# Substitutions in a minibinder against DNA-binding protein G5P

The surface of DNA-binding protein G5P covered by this binder took in the target's N-terminus, several strands and loops, and a short helical stretch, mixing hydrophobic side chains with charged ones and exposed backbone. The 74-residue minibinder met it with three helices and a connecting segment of loop and strand.

Target sequence: MANLIIEIREGDSVRTQSGTSNRTGKPYSIRKQEGWFHSKTEPYPSKVELNLADNQPPYAPGMYQIDFDQSVFVDRYNSLQLGRLQLQRQAPKEVSKAS

Starting binder sequence: SSEPGRRFIRRQRRWARRNYGLSYEETDEVFDRMLERLLRRTGSSDFGVSLRELFRVFVEEAERFAEEKRRAAQ

All structures and effects on binding described here were computational judgments of a modelled interface, not measurements. Each mutant was made from, and compared with, the parent sequence, meaning the best design up to that point. Substitutions always refer to the binder.

## 1. F47L and V49I

With F47L and V49I, the binder was predicted to bind better. In the loop, L47 kept the phenylalanine's contacts with target L82 and L85 and its backbone hydrogen bond to target G83. On the strand, I49 retained the backbone pairing with target L82 and also nestled against that residue. Isoleucine's extra carbon may have improved the hydrophobic fit, although neither substitution was tested alone. This mutant became the parent sequence.

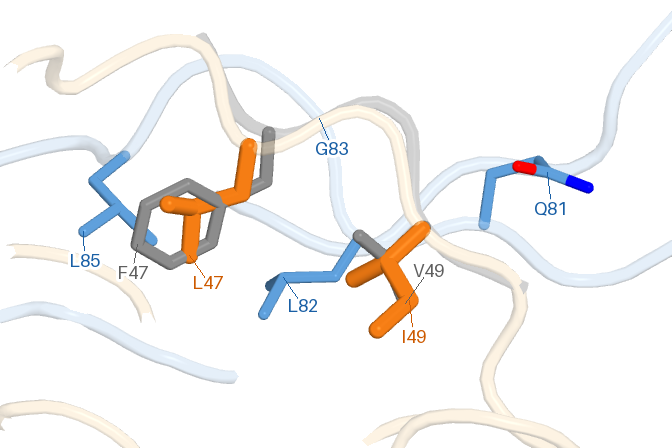
F47L and V49I beside target L82, G83 and L85, with old side chains in gray, new ones in orange and target residues in blue. Throughout, dashed lines are the polar contacts of just the one model drawn; a bond that most other predictions lack is treated as absent in the text.

## 2. G5V and L47Y

Predicted affinity decreased sharply with G5V and L47Y, so neither was kept. V5 in helix 1 pressed against target F68, D69 and V72, which glycine had only grazed. Y47 still touched target L82 but lost target L85 and the backbone bond to target G83. Its hydroxyl may have suited this greasy spot poorly, or valine may have crowded the helix.

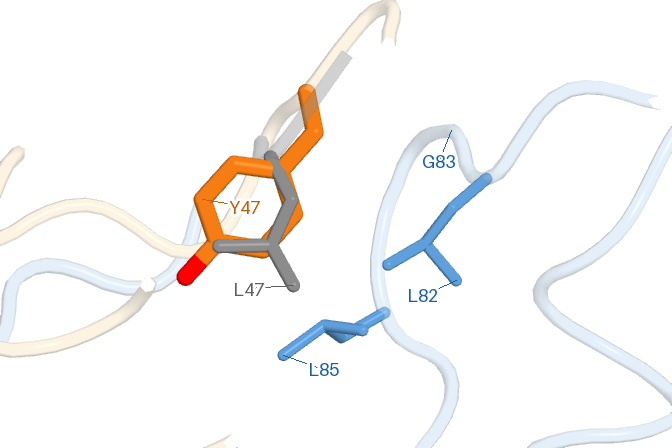
L47Y near target L82, G83 and L85.

## 3. I9M and D28T

The pair I9M and D28T left predicted affinity about the same, and the parent sequence stayed. M9 in helix 1 kept the contact with target F68 and reached target M1 as well. T28 in helix 2 gave up the aspartate's hydrogen bond to the target M1 backbone, suggesting that this bond was dispensable or that the new contact offset it.

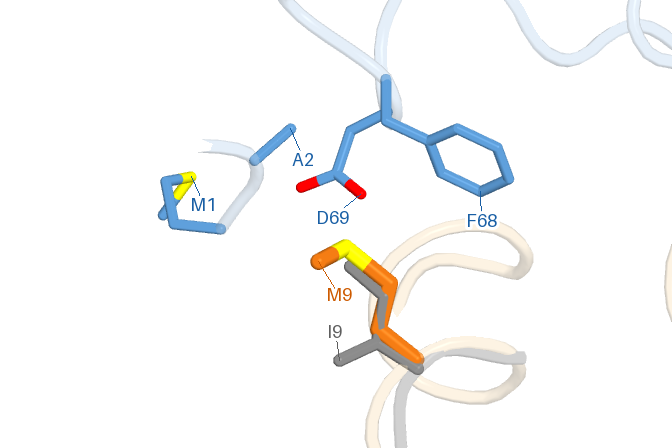
I9M near target M1 and F68.

## 4. S2K, S44N, G48K and L54G

This mutant combined S2K, S44N, G48K and L54G and was predicted to bind much worse. The binder shifted on the target. K48 formed a salt bridge with target D75 but lost the strand's backbone pairing there with target L82, while G54 in helix 3 no longer covered target F68 and L82. K2 left target D69, and N44 remained peripheral. A salt bridge was probably poor payment for lost pairing and hydrophobic burial. The mutant was dropped.

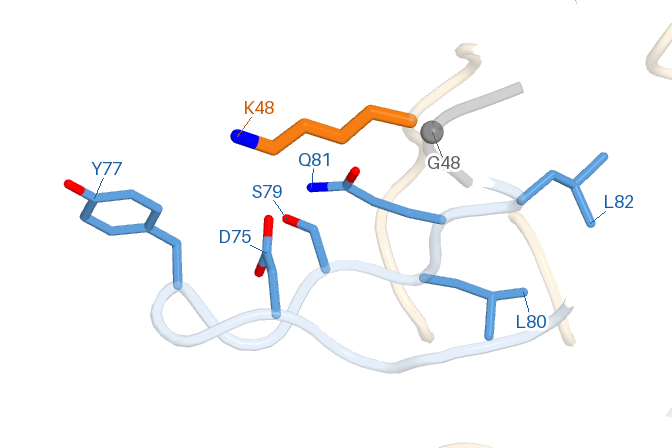
G48K near target D75, S79, Q81 and L82.

## 5. I9L and D46G

I9L with D46G decreased predicted affinity and was not carried forward. L9 lay against target F68 just as isoleucine had. In the loop, G46 lost the aspartate's hydrogen bond to target N51 and salt bridge with target R84, and binder L47 lost its backbone bond to target G83. A looser, less anchored loop seemed the likelier cause.

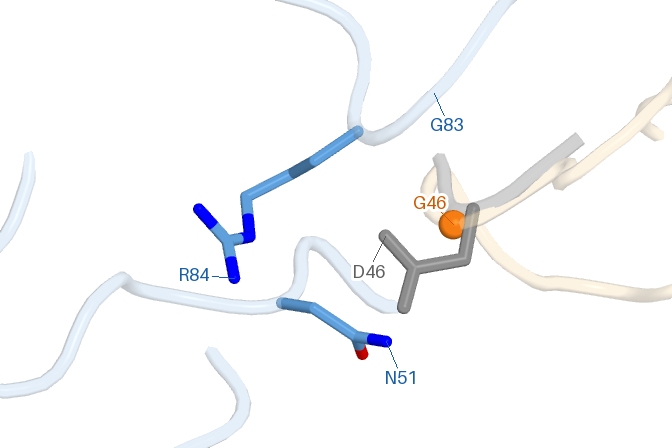
D46G beside target N51, G83 and R84.

## 6. S2G and I9V

S2G and I9V made no appreciable difference to predicted binding, and neither was retained. Near the binder's N-terminus, G2 largely let go of target D69, while V9 held on to target F68 and added M1. Position 9 appeared to accept aliphatic side chains of different sizes.

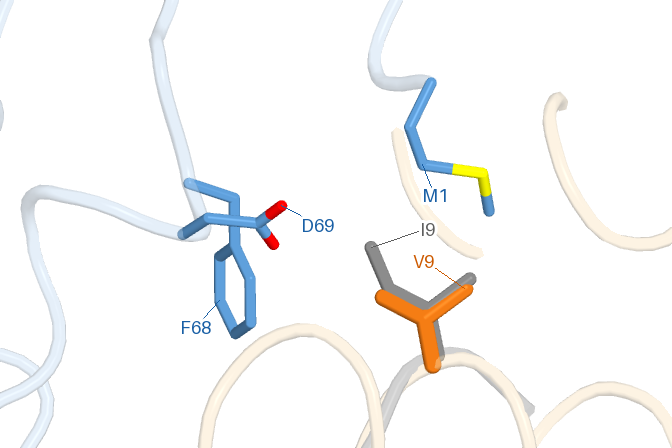
I9V near target M1 and F68.

## 7. R13E, D28N, E36L and L51F

Together, R13E, D28N, E36L and L51F caused a large drop in predicted affinity and were discarded. E13 in helix 1 gained a hydrogen bond to the target M1 backbone, and N28 preserved the existing one. L36 in helix 2 still touched target F37 but lost target L4 and the hydrogen bond to target S39. F51 in helix 3 kept leucine's contacts with target V72, L80 and L82 and added Q81. The missing glutamate or the bulkier ring could have been responsible.

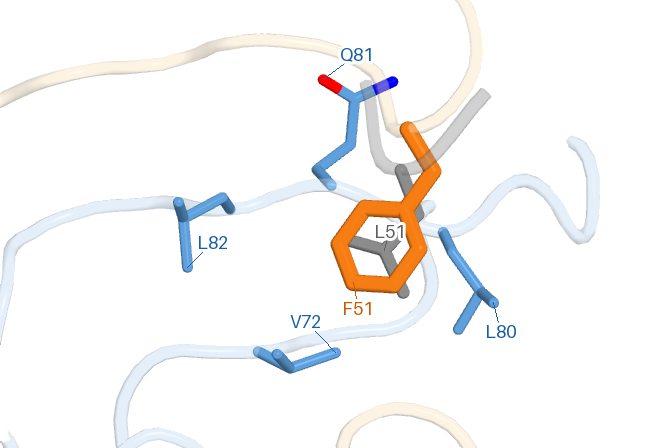
L51F among target V72, L80, Q81 and L82.

## 8. E29Q and S50L

A binder carrying E29Q and S50L was predicted to bind about as well as the parent sequence, which stayed in place. Position 29 in helix 2 went from brushing target K40 to having no lasting contact. On the strand, L50 traded a hydrogen bond with target Q81 for nonpolar contact with it. Binder D46 also lost its salt bridge to target R84, so that bridge alone did not appear essential.

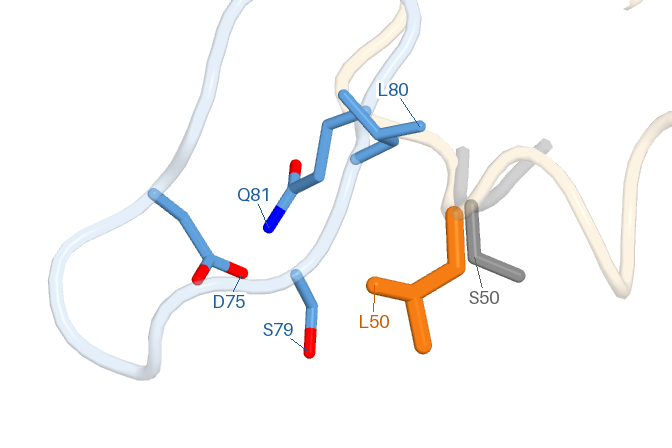
S50L near target L80 and Q81.

## 9. D28E, F31V, R40N and G43W

D28E, F31V, R40N and G43W gave a mutant predicted to bind far worse, and it was set aside. No reliable binding arrangement emerged, so only the old contacts offered clues. In helix 2, D28 had bonded to target M1, F31 had rested on target A2 and F68, and R40 on target F37. G43 had paired with the target E49 backbone, in a loop that may not have accommodated tryptophan.

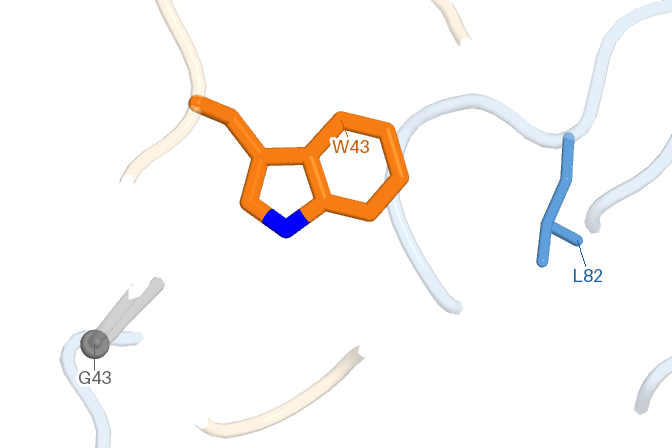
G43W, with the mutant laid onto the earlier design's pose, and target L82.

## 10. G5S and R13E

Predicted affinity held roughly steady with G5S and R13E, and the parent sequence was unchanged. S5 touched target F68 and hydrogen bonded to target D69, but binder R6 lost its backbone bond to D69, perhaps an even trade. E13 made no lasting contact. Its apparent harmlessness here suggested that R13E was not the main problem in mutant 7.

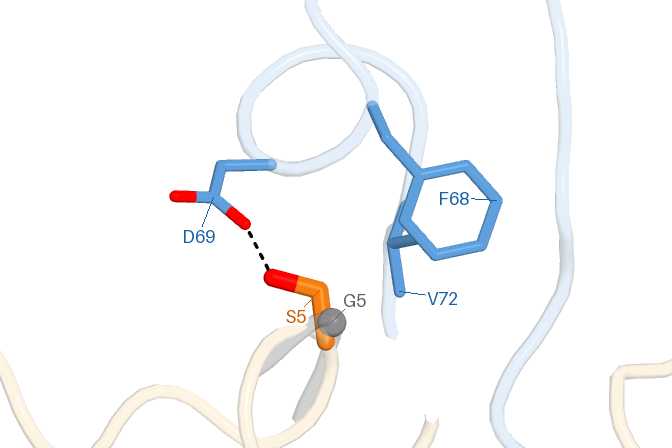
G5S beside target F68, D69 and V72.

## 11. S45E, L47K, S50Y and L51F

The combination of S45E, L47K, S50Y and L51F was predicted to bind much worse and went no further. The complex could not be modelled with confidence. Previously, S45 had paired with the backbones of target E49 and L85, S50 had bonded to target Q81, and L47 and L51 had both covered target L82. Putting charges at 45 and 47, next to target leucines, was plausibly costly.

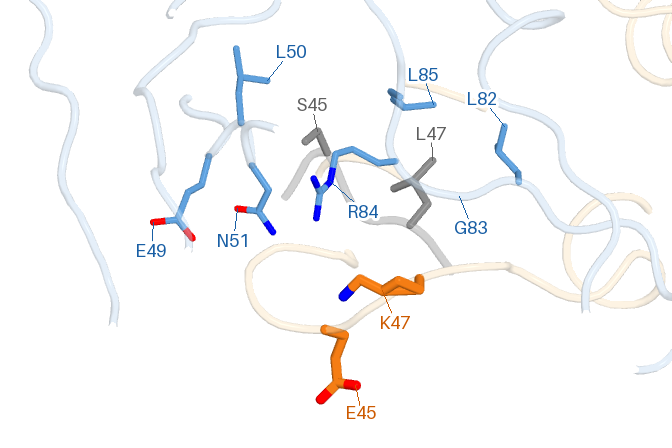
S45E and L47K near target E49, L50, L82 and L85, with the mutant laid onto the earlier design's pose.

## 12. G5Y, E36S, S45W and L51H

A steep fall in predicted affinity followed G5Y, E36S, S45W and L51H, none of which was kept. The new contacts were uncertain because the binder had no dependable placement. Large rings replaced small residues near target F68 and E49, serine removed E36's reach toward target S39, and a polar ring replaced the leucine against target V72 and L80. Any of these could have contributed.

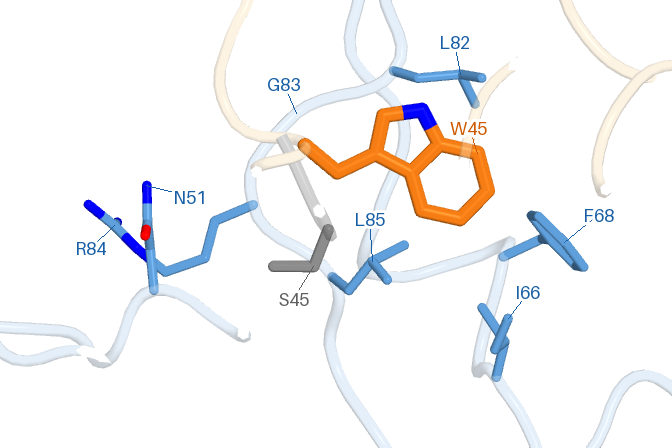
S45W with target N51, L82, R84 and L85.

## 13. L35V, E36T, D46L and I49M

With L35V, E36T, D46L and I49M, predicted binding was far weaker, and the mutant was rejected. In helix 2, V35 gained contact with target L4, while T36 lost L4 and the hydrogen bond to target S39. L46 abandoned target N51 and R84 for L82, and M49 kept only its backbone pairing with target L82. The new hydrophobic contacts apparently did not make up for what the two acidic residues and the isoleucine had provided.

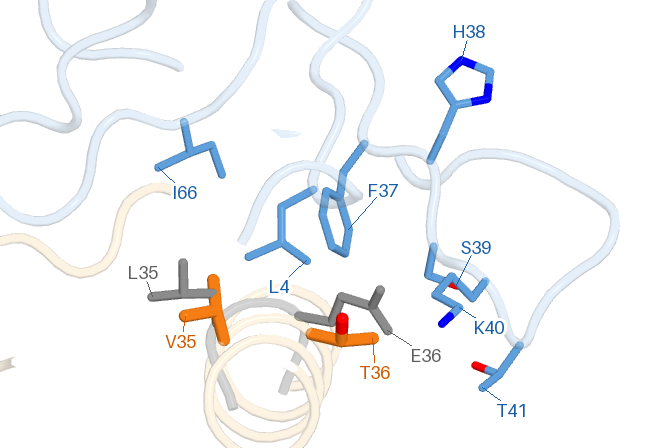
E36T and L35V near target L4, F37 and S39.

## 14. S2Q, L35Y, E36N and I49H

S2Q, L35Y, E36N and I49H also lowered predicted affinity greatly and were dropped. No trustworthy complex was obtained. In the parent sequence, S2 had touched target D69, L35 had sat just short of target L4 and L82, E36 had bonded to target S39, and I49 had leaned on target L82. Crowding at 35 or poorer chemistry at 36 and 49 were possible, unconfirmed explanations.

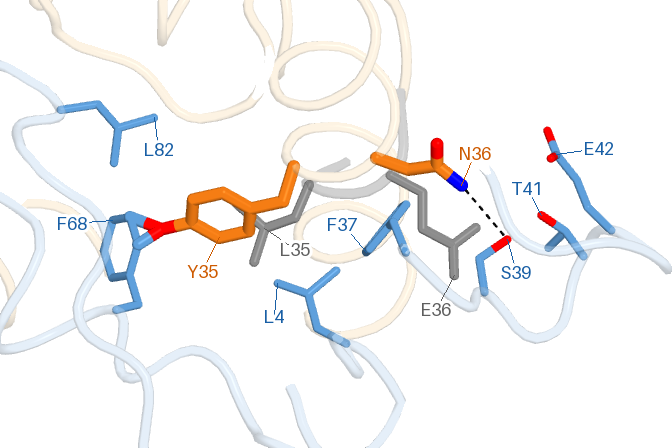
E36N and L35Y with target L4, F37, S39 and L82.

## 15. L51F and L54E

The double mutant L51F and L54E was predicted to bind far worse and was not adopted. F51 touched only target L80, losing its backbone bond there along with target V72 and L82. E54 stayed against target L82 but lost F68. Since F51 had kept its contacts in mutant 7, the carboxylate on this hydrophobic face of helix 3 may have driven the disruption.

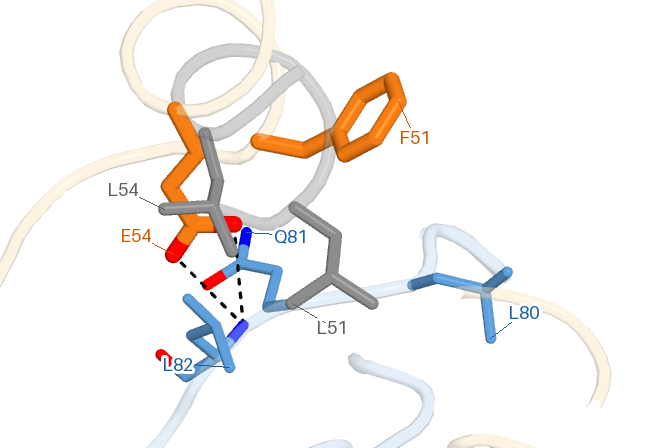
L51F and L54E near target L80, Q81 and L82, with the old binder laid onto the new pose.

## 16. E3S, Q12A, D28L and S45T

Predicted affinity increased with E3S, Q12A, D28L and S45T. Near the binder's N-terminus, S3 hydrogen bonded to target D69, replacing an unengaged glutamate that may have repelled it. Position 12 in helix 1 had no steady contact before or after. L28 exchanged a hydrogen bond to the target M1 backbone for hydrophobic contact with that methionine.

T45 lost serine's bond to target N51 but kept the backbone pairing with target E49 and L85, and its contacts widened from target L50 to include V48 and L85. The added methyl seemed well suited to that nonpolar cluster, although no substitution could be credited alone. All four passed into the new parent sequence.

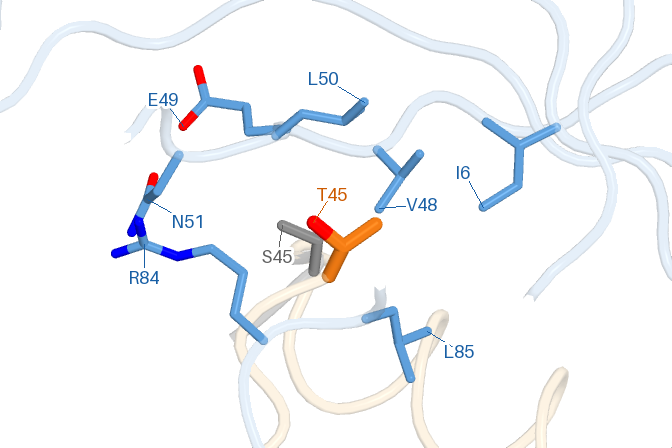
S45T among target V48, E49, L50 and L85.

## 17. F31H and L54P

F31H plus L54P brought a large decrease in predicted affinity, so the parent sequence stayed. H31 kept target F68 but lost A2, and P54 kept target L82 but lost F68. Binder I49 also came away from target L82. Histidine is more polar than phenylalanine, and proline may have distorted helix 3.

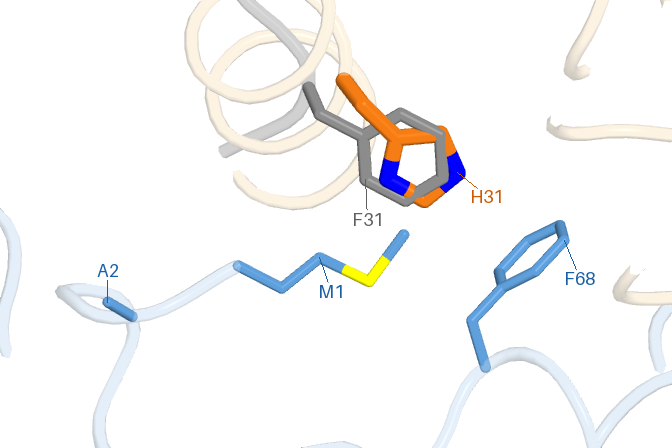
F31H near target A2 and F68.

## 18. L35V and L51Q

The mutant with L35V and L51Q was predicted to bind much worse and was discarded. The binder settled in a different position. V35 gained contacts with target L4 and F68, but Q51 lost target V72 and the backbone bond to target L80. Binder S3 and R6 also lost hydrogen bonds to target D69. A polar amide at 51 probably anchored helix 3 less well.

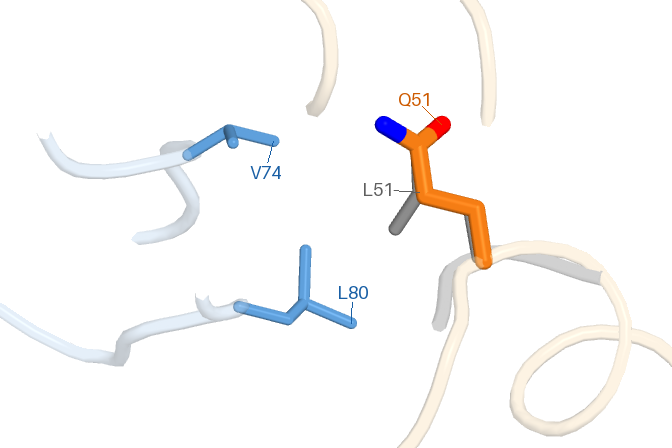
L51Q near target V74 and L80, with the old binder laid onto the new pose.

## 19. F31W and L51Q

F31W and L51Q markedly decreased predicted affinity, and neither was carried forward. W31 kept target F68 but lost A2, while binder D32 and E36 lost their packing against target L4. Q51 held its backbone bond to target L80 this time, yet again lost target V72. That repeated loss suggested a need for leucine, though L51Q was never tested alone.

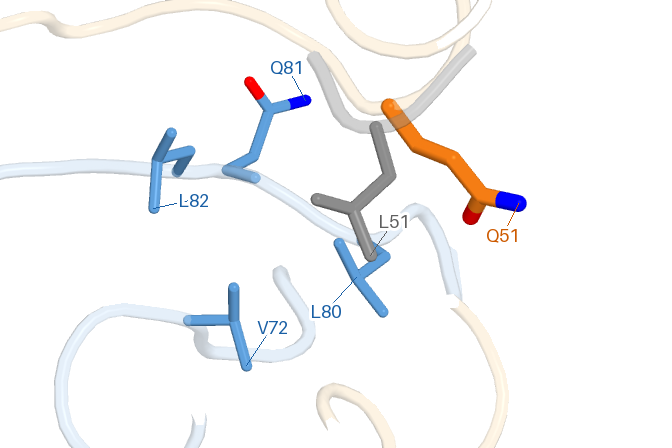
L51Q beside target V72, L80 and L82.

## What the predictions favored for G5P

The best design was mutant 16, carrying E3S, Q12A, D28L, S45T, F47L and V49I. It was predicted to bind far better than the starting binder, with a confidently modelled interface.

Final binder sequence: SSSPGRRFIRRARRWARRNYGLSYEETLEVFDRMLERLLRRTGSTDLGISLRELFRVFVEEAERFAEEKRRAAQ

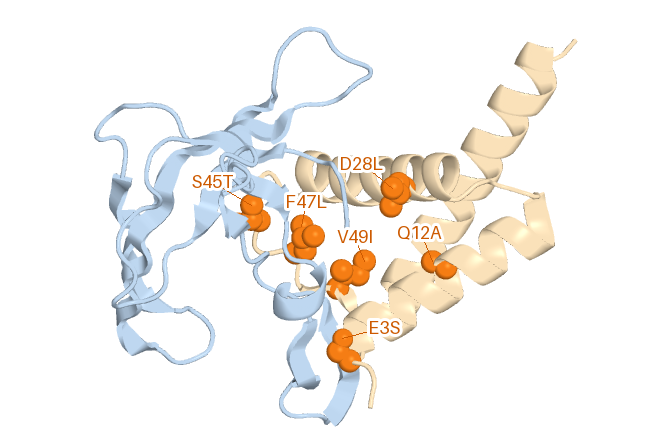
The whole final complex, with the target in pale blue, the binder in pale orange and side chains that differ from the start as orange spheres.

The predictions favored a binder whose loop and strand paired with the target backbone at E49, L80, L82, G83 and L85. Along that stretch, the preferred binder residues were glycine at 43 and 48, threonine at 45, and aliphatic L47 and I49 against target L82. Binder L51 covered target V72 and L80, while F31 and L54 covered target F68.

Around these hydrophobic contacts, the favored polar residues were binder D46 toward target N51 and R84, E36 toward target S39, R40 toward target E42, and S3 and R6 toward target D69. Binder positions 2, 13, 29 and 50 appeared tolerant, position 9 accepted several aliphatic residues, and position 28 did not need its acid.

The predictions argued against charged or polar groups at binder positions 47, 51 and 54, large side chains at 5, 43, 45 and 48, and replacing F31, E36, D46, L51 or L54. Every mutant carried several substitutions, so these preferences remained inferences from combinations.